# An antibody interface on a RelE/ParE toxin

The target is a gammaproteobacterial toxin of the RelE/ParE family, from a type II toxin-antitoxin system. Its site is mostly helical, with one strand residue, and mixes nonpolar patches with charged side chains. The binder is an antibody Fv, numbered sequentially along each chain.

Target sequence: MKPLAWRQAARRDVADAAVCYVDNADLRTGERFLDAVETALSYLGRHPAAGSPRYSVPLQIDGLRYWPLKGFPYLIFYVERDAHLDVWRVLHAQRDIPAWMG

Starting antibody: VH: QVQLVQSGAEVKKPGASVKVSCKASGYTSKVNIIHWVRQAPGQGLEWMGYILVSLGMEEYNQKFKDRVTMTRDTSTSTVYMELSSLRSEDTAVYYCARLGRSPPEQDYWGQGTLVTVSS VL: DVVMTQSPLSLPVTLGQPASISCRSSQSVLHSNGNTYLHWFQQRPGQSPRRLIYKVSNRDSGVPDRFSGSGSGTDFTLKISRVEAEDVGVYYCSQELTVPVTFGGGTKVEIK

Folding the sequences together gives this model.
């Protein structure tokens, strides 16, 4: 199971999304979002190749994969490294992904 | 009701480190973001960073990068702020705060921890 | 960093009279979720800060209704309709949209 390395932008993405769910839905929904993130990253630590490589070529980021969060319209973007998972972003699926990854 | 109780005042020499604790009691949710804010004597408020307690994820004011570390111990409901390479300019009251959201609508602040850095 | 500029820096006021504090942000603090992350804090002498107003105009629980917040874009105002002796202290605006979280320089409210 590989440990996680969070990029600053990914940390901000998660905190921002959790706050948005609390503000626009309720506290319980924000908590469920954080649970989904934790569950997904635990799974990816065991199965780093599970994510889709669909954005790797368009964004010219070798090894970039994404994983959809269960129950939420968010995608986890990551790259597998030798010793860890490099978590790049956690973005809403309806965002302009190329614009937000730069 | 939520309370944040901080560790006691500290006197340190330049170059040392200080680790301030902030223990939460009462209800806390998984969406629990604890901020650290300091206030030098006679000065305003300066944000140092936050920790998202459930995931152990933190983000720091770049002014303090490499000098500040925030950690948590979920078994004791305690967060810590450690500031290293202390200077006299770091003399301040250090506050932990849960800056609440629409639900819940209240913020909660610790009582403050005076850290004095003197030669 | 988003710079928060308060005016005035010092505000002597007569008991029972209104007080008004301005805050300007160097850029918009409106989130794409529709919320404006502009908050107001009070610090009484010798005490920890306390949030009064969150997201421009929402009073925190237990905050007297003589406190109100307003504004949009980059210009925001905290008003106290009738100042009481317990309102003495320093008031800070803050933005929480972007890191680092930033505070205004403070407005010291005093009874004259």
């Amino acid at each position: 199971m590989k440990p996680l390395a969070w990029r600053q932008a990914a940390r901000r993405d998660v905190a921002d999304a959790a706050v948005c769910y609390v503000d626009n839905a309720d506290l319980r929904t924000g908590e469920r979002f954080l649970d989904a993130v934790e569950t997904a990253l635990s799974y990816l630590g065991r199965h780093p190749a599970a994510g889709s490589p669909r954005y790797s070529v368009p964004l010219q980021i070798d090894g970039l994969r994404y994983w959809p969060l269960k129950g939420f319209p968010y995608l986890i973007f990551y790259v597998e490294r030798d010793a860890h998972l490099d978590v790049w972003r956690v973005l809403h699926a309806q965002r302009d992904i190329p614009a937000w990854m730069g | 009701q939520v309370q944040l109780v901080q560790s006691g005042a500290e006197v340190k020499k330049p170059g040392a480190s200080v680790k301030v604790s902030c223990k939460a009691s009462g209800y806390t949710s998984k969406v629990n973001i604890i901020h650290w804010v300091r206030q030098a004597p006679g000065q305003g408020l300066e944000w140092m960073g936050y920790i998202l307690v459930s995931l152990g994820m933190e983000e720091y004011n770049q002014k303090f990068k490499d000098r500040v570390t925030m950690t948590r111990d979920t078994s004791t409901s305690t967060v810590y702020m450690e500031l290293s390479s202390l200077r006299s300019e770091d003399t301040a009251v250090y506050y932990c705060a849960r800056l609440g959201r629409s639900p819940p609508e209240q913020d909660y602040w610790g009582q403050g921890t005076l850290v004095t850095v003197s030669s | 960093d988003v710079v928060m500029t308060q005016s005035p820096l010092s505000l002597p006021v007569t008991l029972g009279q209104p007080a008004s504090i301005s805050c300007r942000s160097s850029q918009s603090v409106l989130h794409s979720n529709g919320n404006t992350y502009l908050h107001w804090f009070q610090q009484r002498p010798g005490q920890s800060p306390r949030r009064l107003i969150y997201k421009v105009s929402n009073r925190d629980s237990g905050v007297p209704d003589r406190f109100s917040g307003s504004g949009s874009g980059t210009d925001f105002t905290l008003k106290i309709s009738r100042v009481e002796a317990e309102d003495v202290g320093v008031y800070y605006c803050s933005q929480e949209l972007t890191v680092p979280v930033t505070f205004g320089g403070g407005t010291k409210v005093e009874i004259k």

All structures and effects described here come from computation, not from experiment. Each mutant is compared with the baseline, the best design so far. Antibody residues are marked heavy or light.

## The heavy-chain loops

The first mutant combines V to K at heavy position 31 with M to V at heavy position 57, and is predicted to impair binding. Heavy V31 lies against target V22, L27, G30 and E31, while heavy M57 reaches target W6, R11 and V14. Lysine brings charge to a largely nonpolar patch and valine has less reach, so either could be responsible. The mutant cannot be placed reliably, which leaves its new contacts unknown.

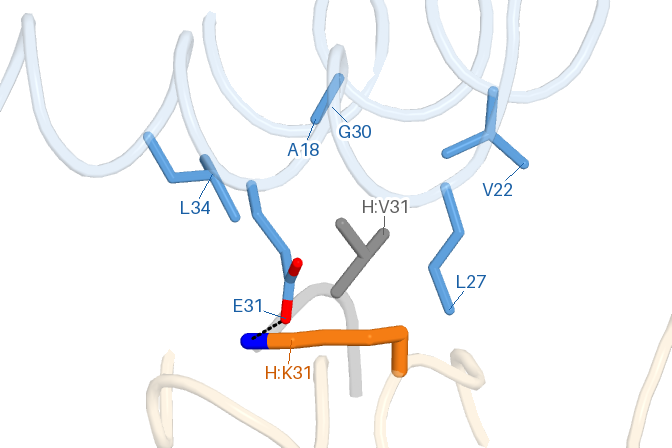
Heavy V31K near target V22, L27, G30 and E31, with the old side chain gray, the new one orange and target residues blue. Only one of the repeated predictions is pictured each time, with dashes for its possible hydrogen bonds; some don't hold up in repeat predictions, and the text doesn't count them.

Changing S to N at both heavy positions 54 and 102 is predicted to be strongly deleterious. These serines only graze target L34 and D23, respectively. Asparagine may be too bulky at one of them, but such faint contacts explain little.

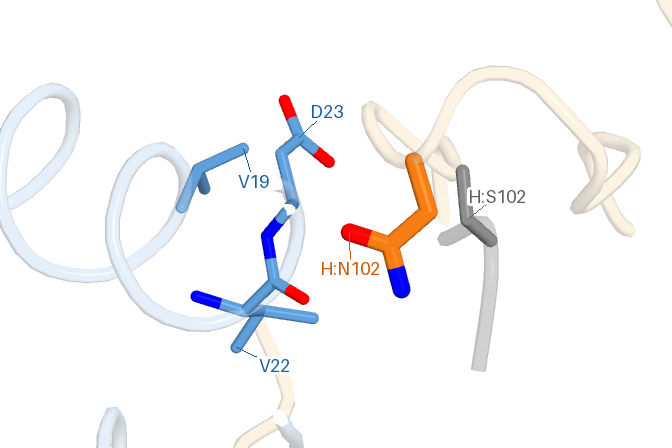
Heavy S102N beside target V19, V22 and D23.

R to V at heavy position 101, paired with P to R at heavy position 104, underperforms in silico. Heavy R101 in CDR-H3 rests on target V19 and V22, whereas heavy P104 has no stable partner. The mutant's pose is uncertain, but valine may be too short to cover the same surface.

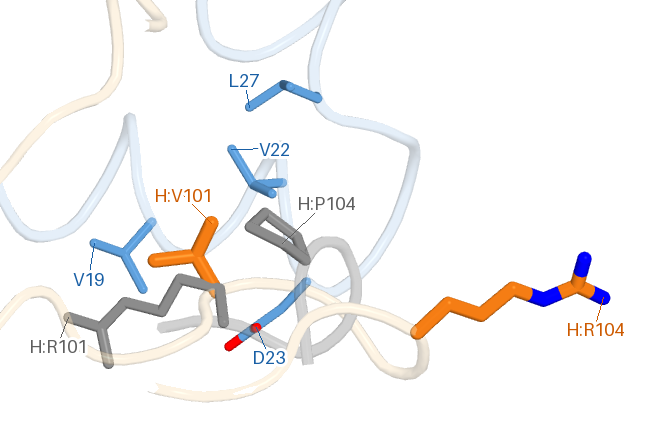
Heavy R101V and P104R with target V19, V22, D23 and L27.

L to N at heavy position 52 is expected to reduce affinity sharply. This CDR-H2 leucine meets target L34, and a polar amide is probably a poor fit for such hydrophobic surroundings.

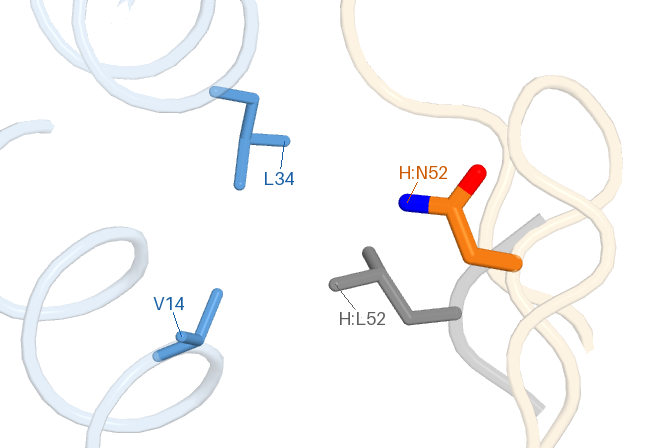
Heavy L52N, overlaid on the earlier pose, near target V14 and L34.

K to W at heavy position 30 is predicted to impair binding severely. The CDR-H1 lysine forms a salt bridge with target D35, and its backbone hydrogen-bonds to target E31. Tryptophan cannot supply the charge, a likely cause of the decline.

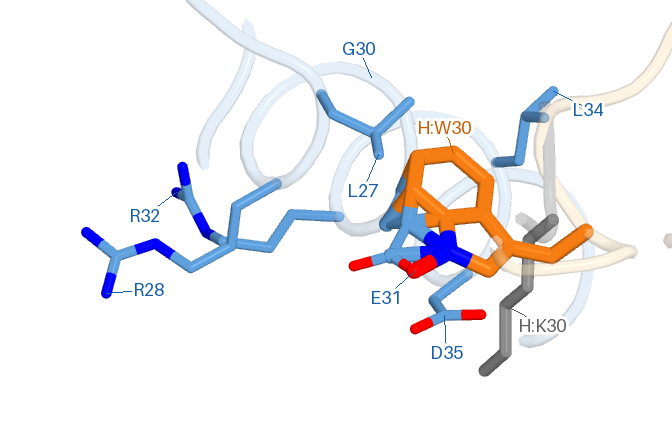
Heavy K30W facing target E31, L34 and D35.

On its own, R to V at heavy position 101 underperforms badly in silico. Valine is hydrophobic like target V19 and V22, yet it seems unable to replace arginine's long side chain and charge. The earlier pairing with arginine at heavy position 104 fared less poorly, hinting at compensation, though no dependable structure shows how.

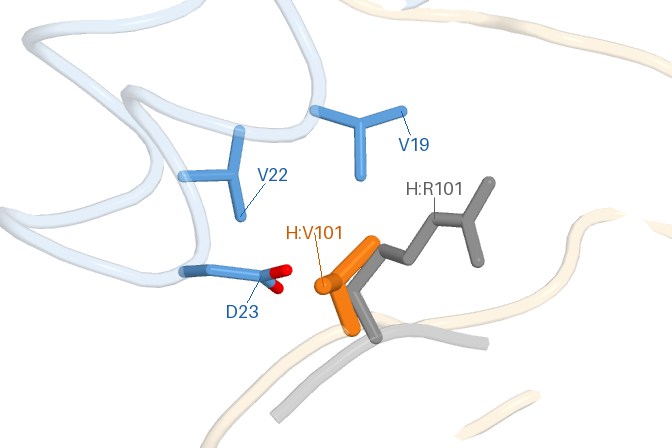
Heavy R101V beside target V19, V22 and D23.

A mutant with S to W at heavy position 29 and S to K at light position 32 is predicted to be highly deleterious. Heavy S29 sits against target L27, while light S32 makes no lasting contact. The large indole may crowd CDR-H1, although the lysine could also contribute.

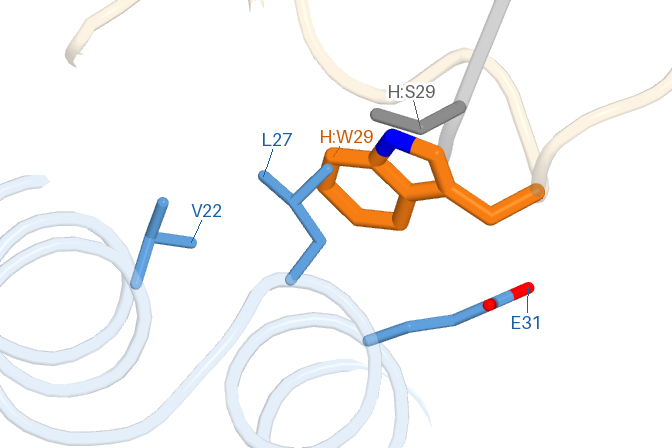
Heavy S29W near target V22, L27 and E31.

N to P at heavy position 32, with P to L at heavy position 104, is expected to reduce affinity. Neither original residue touches the target consistently, so contacts offer no explanation. Proline restricts the backbone, and adding or removing one may reshape a loop.

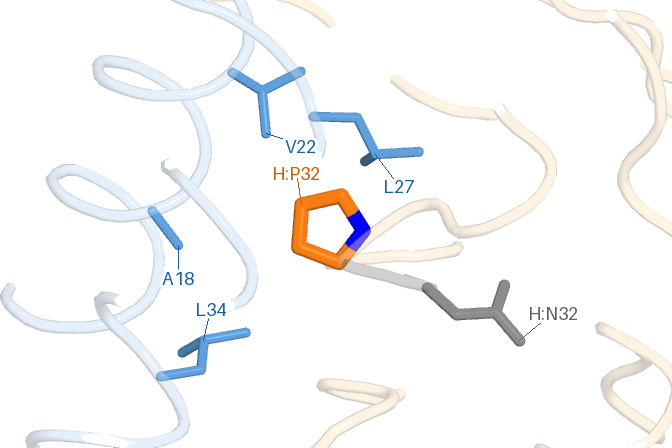
Heavy N32P with target A18, V22, L27 and L34.

## Around the target's acidic residues

K to N at heavy position 30, together with Y to H at light position 37, is predicted to impair binding greatly. Neutral asparagine cannot form the salt bridge to target D35. Light Y37 contacts target V19 and hydrogen-bonds to D23, which the shorter histidine may not reach. Their separate costs are unknown.

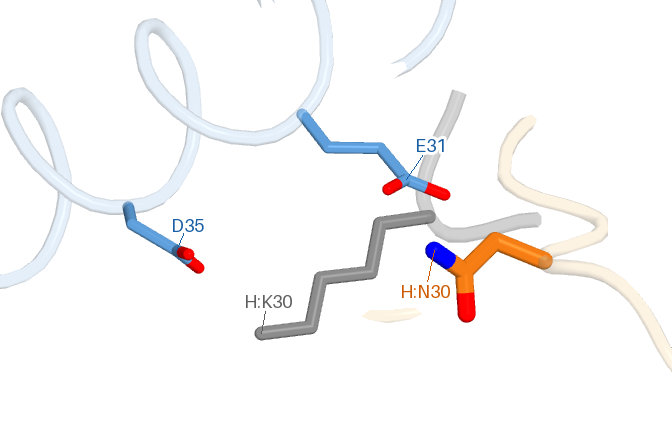
Heavy K30N, superimposed on the earlier pose, opposite target E31 and D35.

Combining K to S at heavy position 30 with R to K at heavy position 101 underperforms by a wide margin in silico. Lysine preserves the charge at heavy position 101 but may fit target V19 and V22 differently. Serine, like tryptophan and asparagine, removes the charge facing target D35, a shared loss that suggests this salt bridge matters.

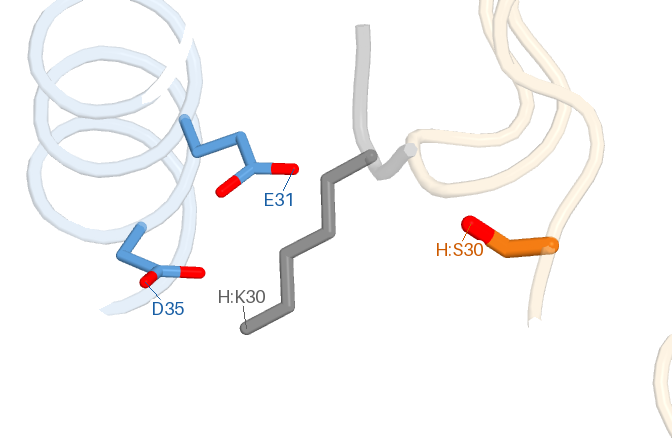
Heavy K30S, overlaid on the earlier pose, with target E31 and D35.

H to R at light position 31 plus K to N at light position 55 is expected to reduce affinity substantially. Light H31 hydrogen-bonds to target D16 and touches C20, while light K55 forms a salt bridge with target D23. Arginine might suit an aspartate, but any such gain appears outweighed by a poorer fit or the missing lysine.

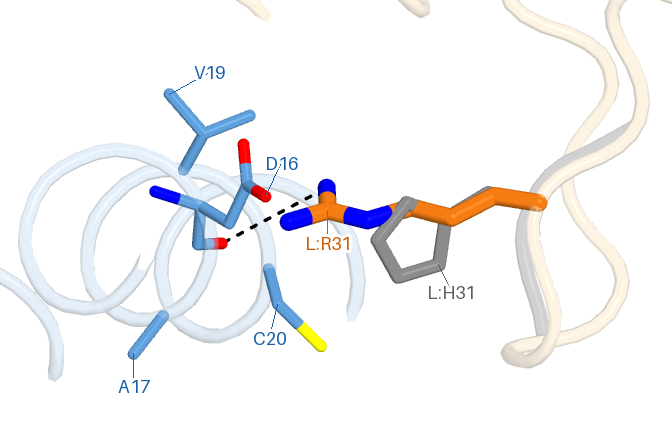
Light H31R near target D16, V19 and C20.

S to K at heavy position 29, with S to G at heavy position 102, is predicted to be very deleterious. Lysine is much longer than the serine beside target L27, and glycine removes the hydroxyl near target D23. Crowding or a looser CDR-H3 could be the cause, but the pose is too uncertain to tell.

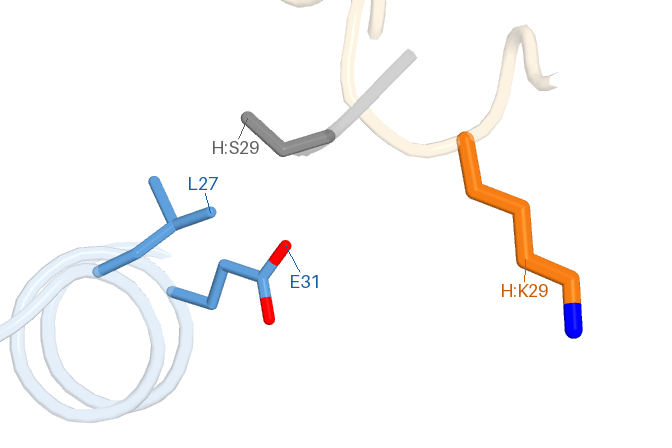
Heavy S29K, superimposed on the earlier pose, beside target L27 and E31.

## CDR-H2 and the surrounding loops

L to W at heavy position 55 is predicted to improve binding. The leucine contacts target E38, whereas tryptophan settles against target W6, V14 and L34 and makes backbone-mediated hydrogen bonding with R11. Its broad ring probably covers this hydrophobic patch more fully.

The rest of the interface adjusts. Heavy L52 shifts from target L34 to A15, and the backbone of light N33 gains a hydrogen bond to target N24. Hydrogen bonds from heavy E59 to target Q8 and from light H31 to target D16 disappear. This mutant becomes the baseline.

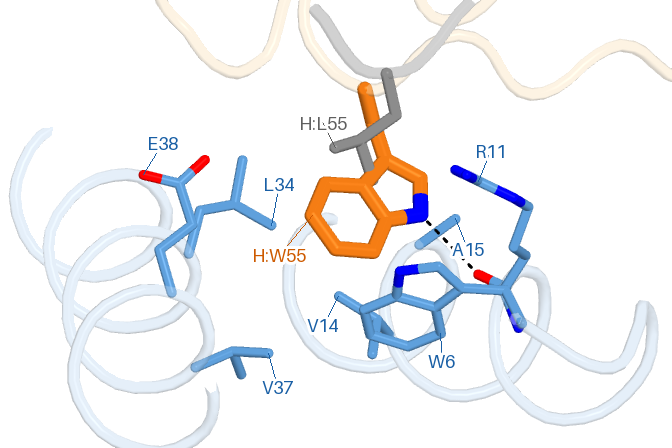
Heavy L55W among target W6, R11, V14, L34 and E38, with the old binder overlaid on the new pose.

E to R at heavy position 59, with Y to R at light position 37, is predicted to impair binding markedly. Heavy E59 forms a salt bridge with target R12, so the reversal would bring like charges together. The light-chain mutation also removes the tyrosine that hydrogen-bonds to target D23. Either could account for the result.

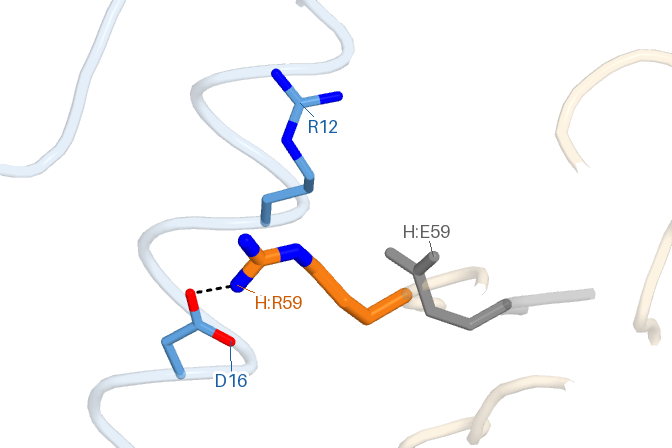
Heavy E59R near target R12 and D16.

S to M at heavy position 29 underperforms considerably in silico. In this baseline, the serine touches target L27 and hydrogen-bonds to E31. Methionine lacks the hydroxyl and, like the tryptophan and lysine tried here, is larger. The position seems to favor a small residue.

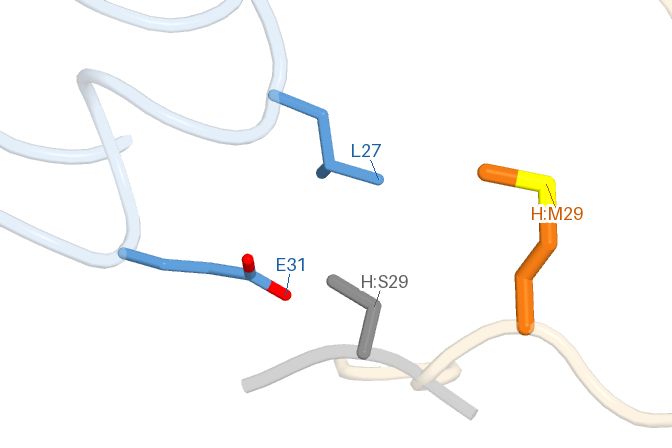
Heavy S29M, overlaid on the earlier pose, with target L27 and E31.

M to F at heavy position 57 is expected to enhance affinity. In the current baseline the methionine contacts only target R11, while phenylalanine also reaches target W6 and V14. A large, flat ring plausibly fills this space better than flexible methionine or the small valine tried earlier.

Elsewhere, heavy V31 picks up target A18, light N35 hydrogen-bonds to target D23, and light K55 lies closer against that aspartate. Heavy K30 loses its packing against target E31, heavy E105 leaves target L27, and the light N33 bond to target N24 goes. The phenylalanine joins the tryptophan in the baseline.

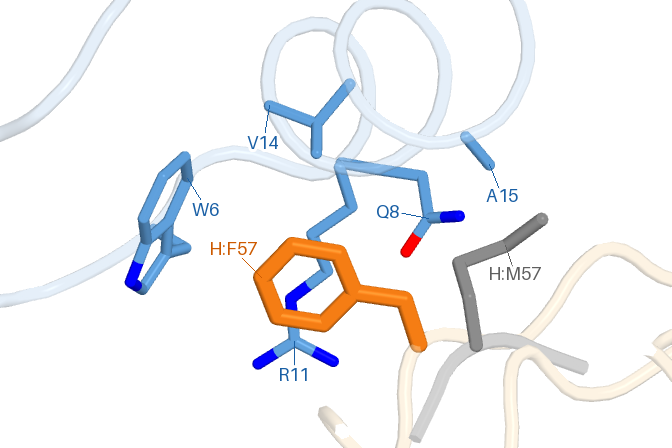
Heavy M57F beside target W6, R11 and V14.

E to T at heavy position 58, combined with E to L at heavy position 105, is predicted to be beneficial. Threonine keeps the backbone hydrogen bond to target Q8 but gives up glutamate's salt bridge with R11. Leucine replaces a glutamate with no stable contact and rests on target V22, while heavy V31 loses target A18. The new hydrophobic contact may explain the gain, though neither mutation is tested alone. Both are retained.

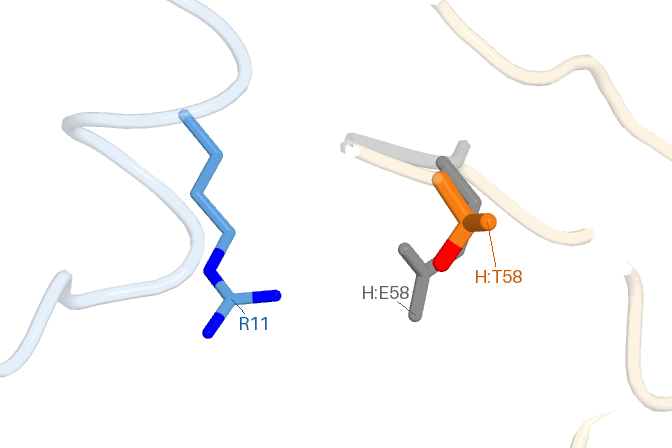
Heavy E58T next to target R11.

## The assembled interface

The best design carries tryptophan at heavy position 55, phenylalanine at 57, threonine at 58 and leucine at 105. It far outperforms the starting antibody in silico, with moderate confidence in the modelled interface.

Final antibody: VH: QVQLVQSGAEVKKPGASVKVSCKASGYTSKVNIIHWVRQAPGQGLEWMGYILVSWGFTEYNQKFKDRVTMTRDTSTSTVYMELSSLRSEDTAVYYCARLGRSPPLQDYWGQGTLVTVSS VL: DVVMTQSPLSLPVTLGQPASISCRSSQSVLHSNGNTYLHWFQQRPGQSPRRLIYKVSNRDSGVPDRFSGSGSGTDFTLKISRVEAEDVGVYYCSQELTVPVTFGGGTKVEIK

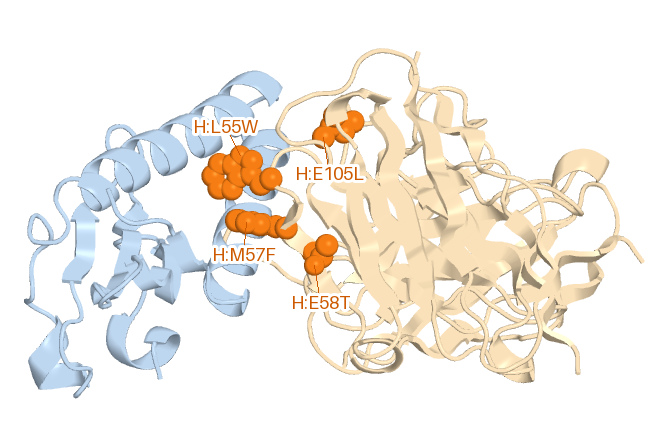
The final complex, with the target pale blue, the antibody pale orange and side chains that differ from the start as orange spheres.

The predictions favor large aromatic residues at heavy positions 55 and 57, covering target W6 and V14, with the tryptophan extending to L34 and V37. These have the clearest support, since each is introduced alone. Nonpolar residues at heavy positions 31 and 105 appear to suit target V22, and heavy R101 supplies a long side chain across target V19 and D23.

Around this core, the models favor complementary charges: heavy K30 for target D35, heavy E59 for target R12, and light K55 for target D23. That aspartate also takes hydrogen bonds from light Y37 and heavy S102. Much of this evidence comes from paired mutations, and the salt bridge from heavy position 58 appears dispensable.

The predictions argue against enlarging heavy S29, removing the charge of heavy K30, making heavy L52 polar or cutting heavy R101 down to valine.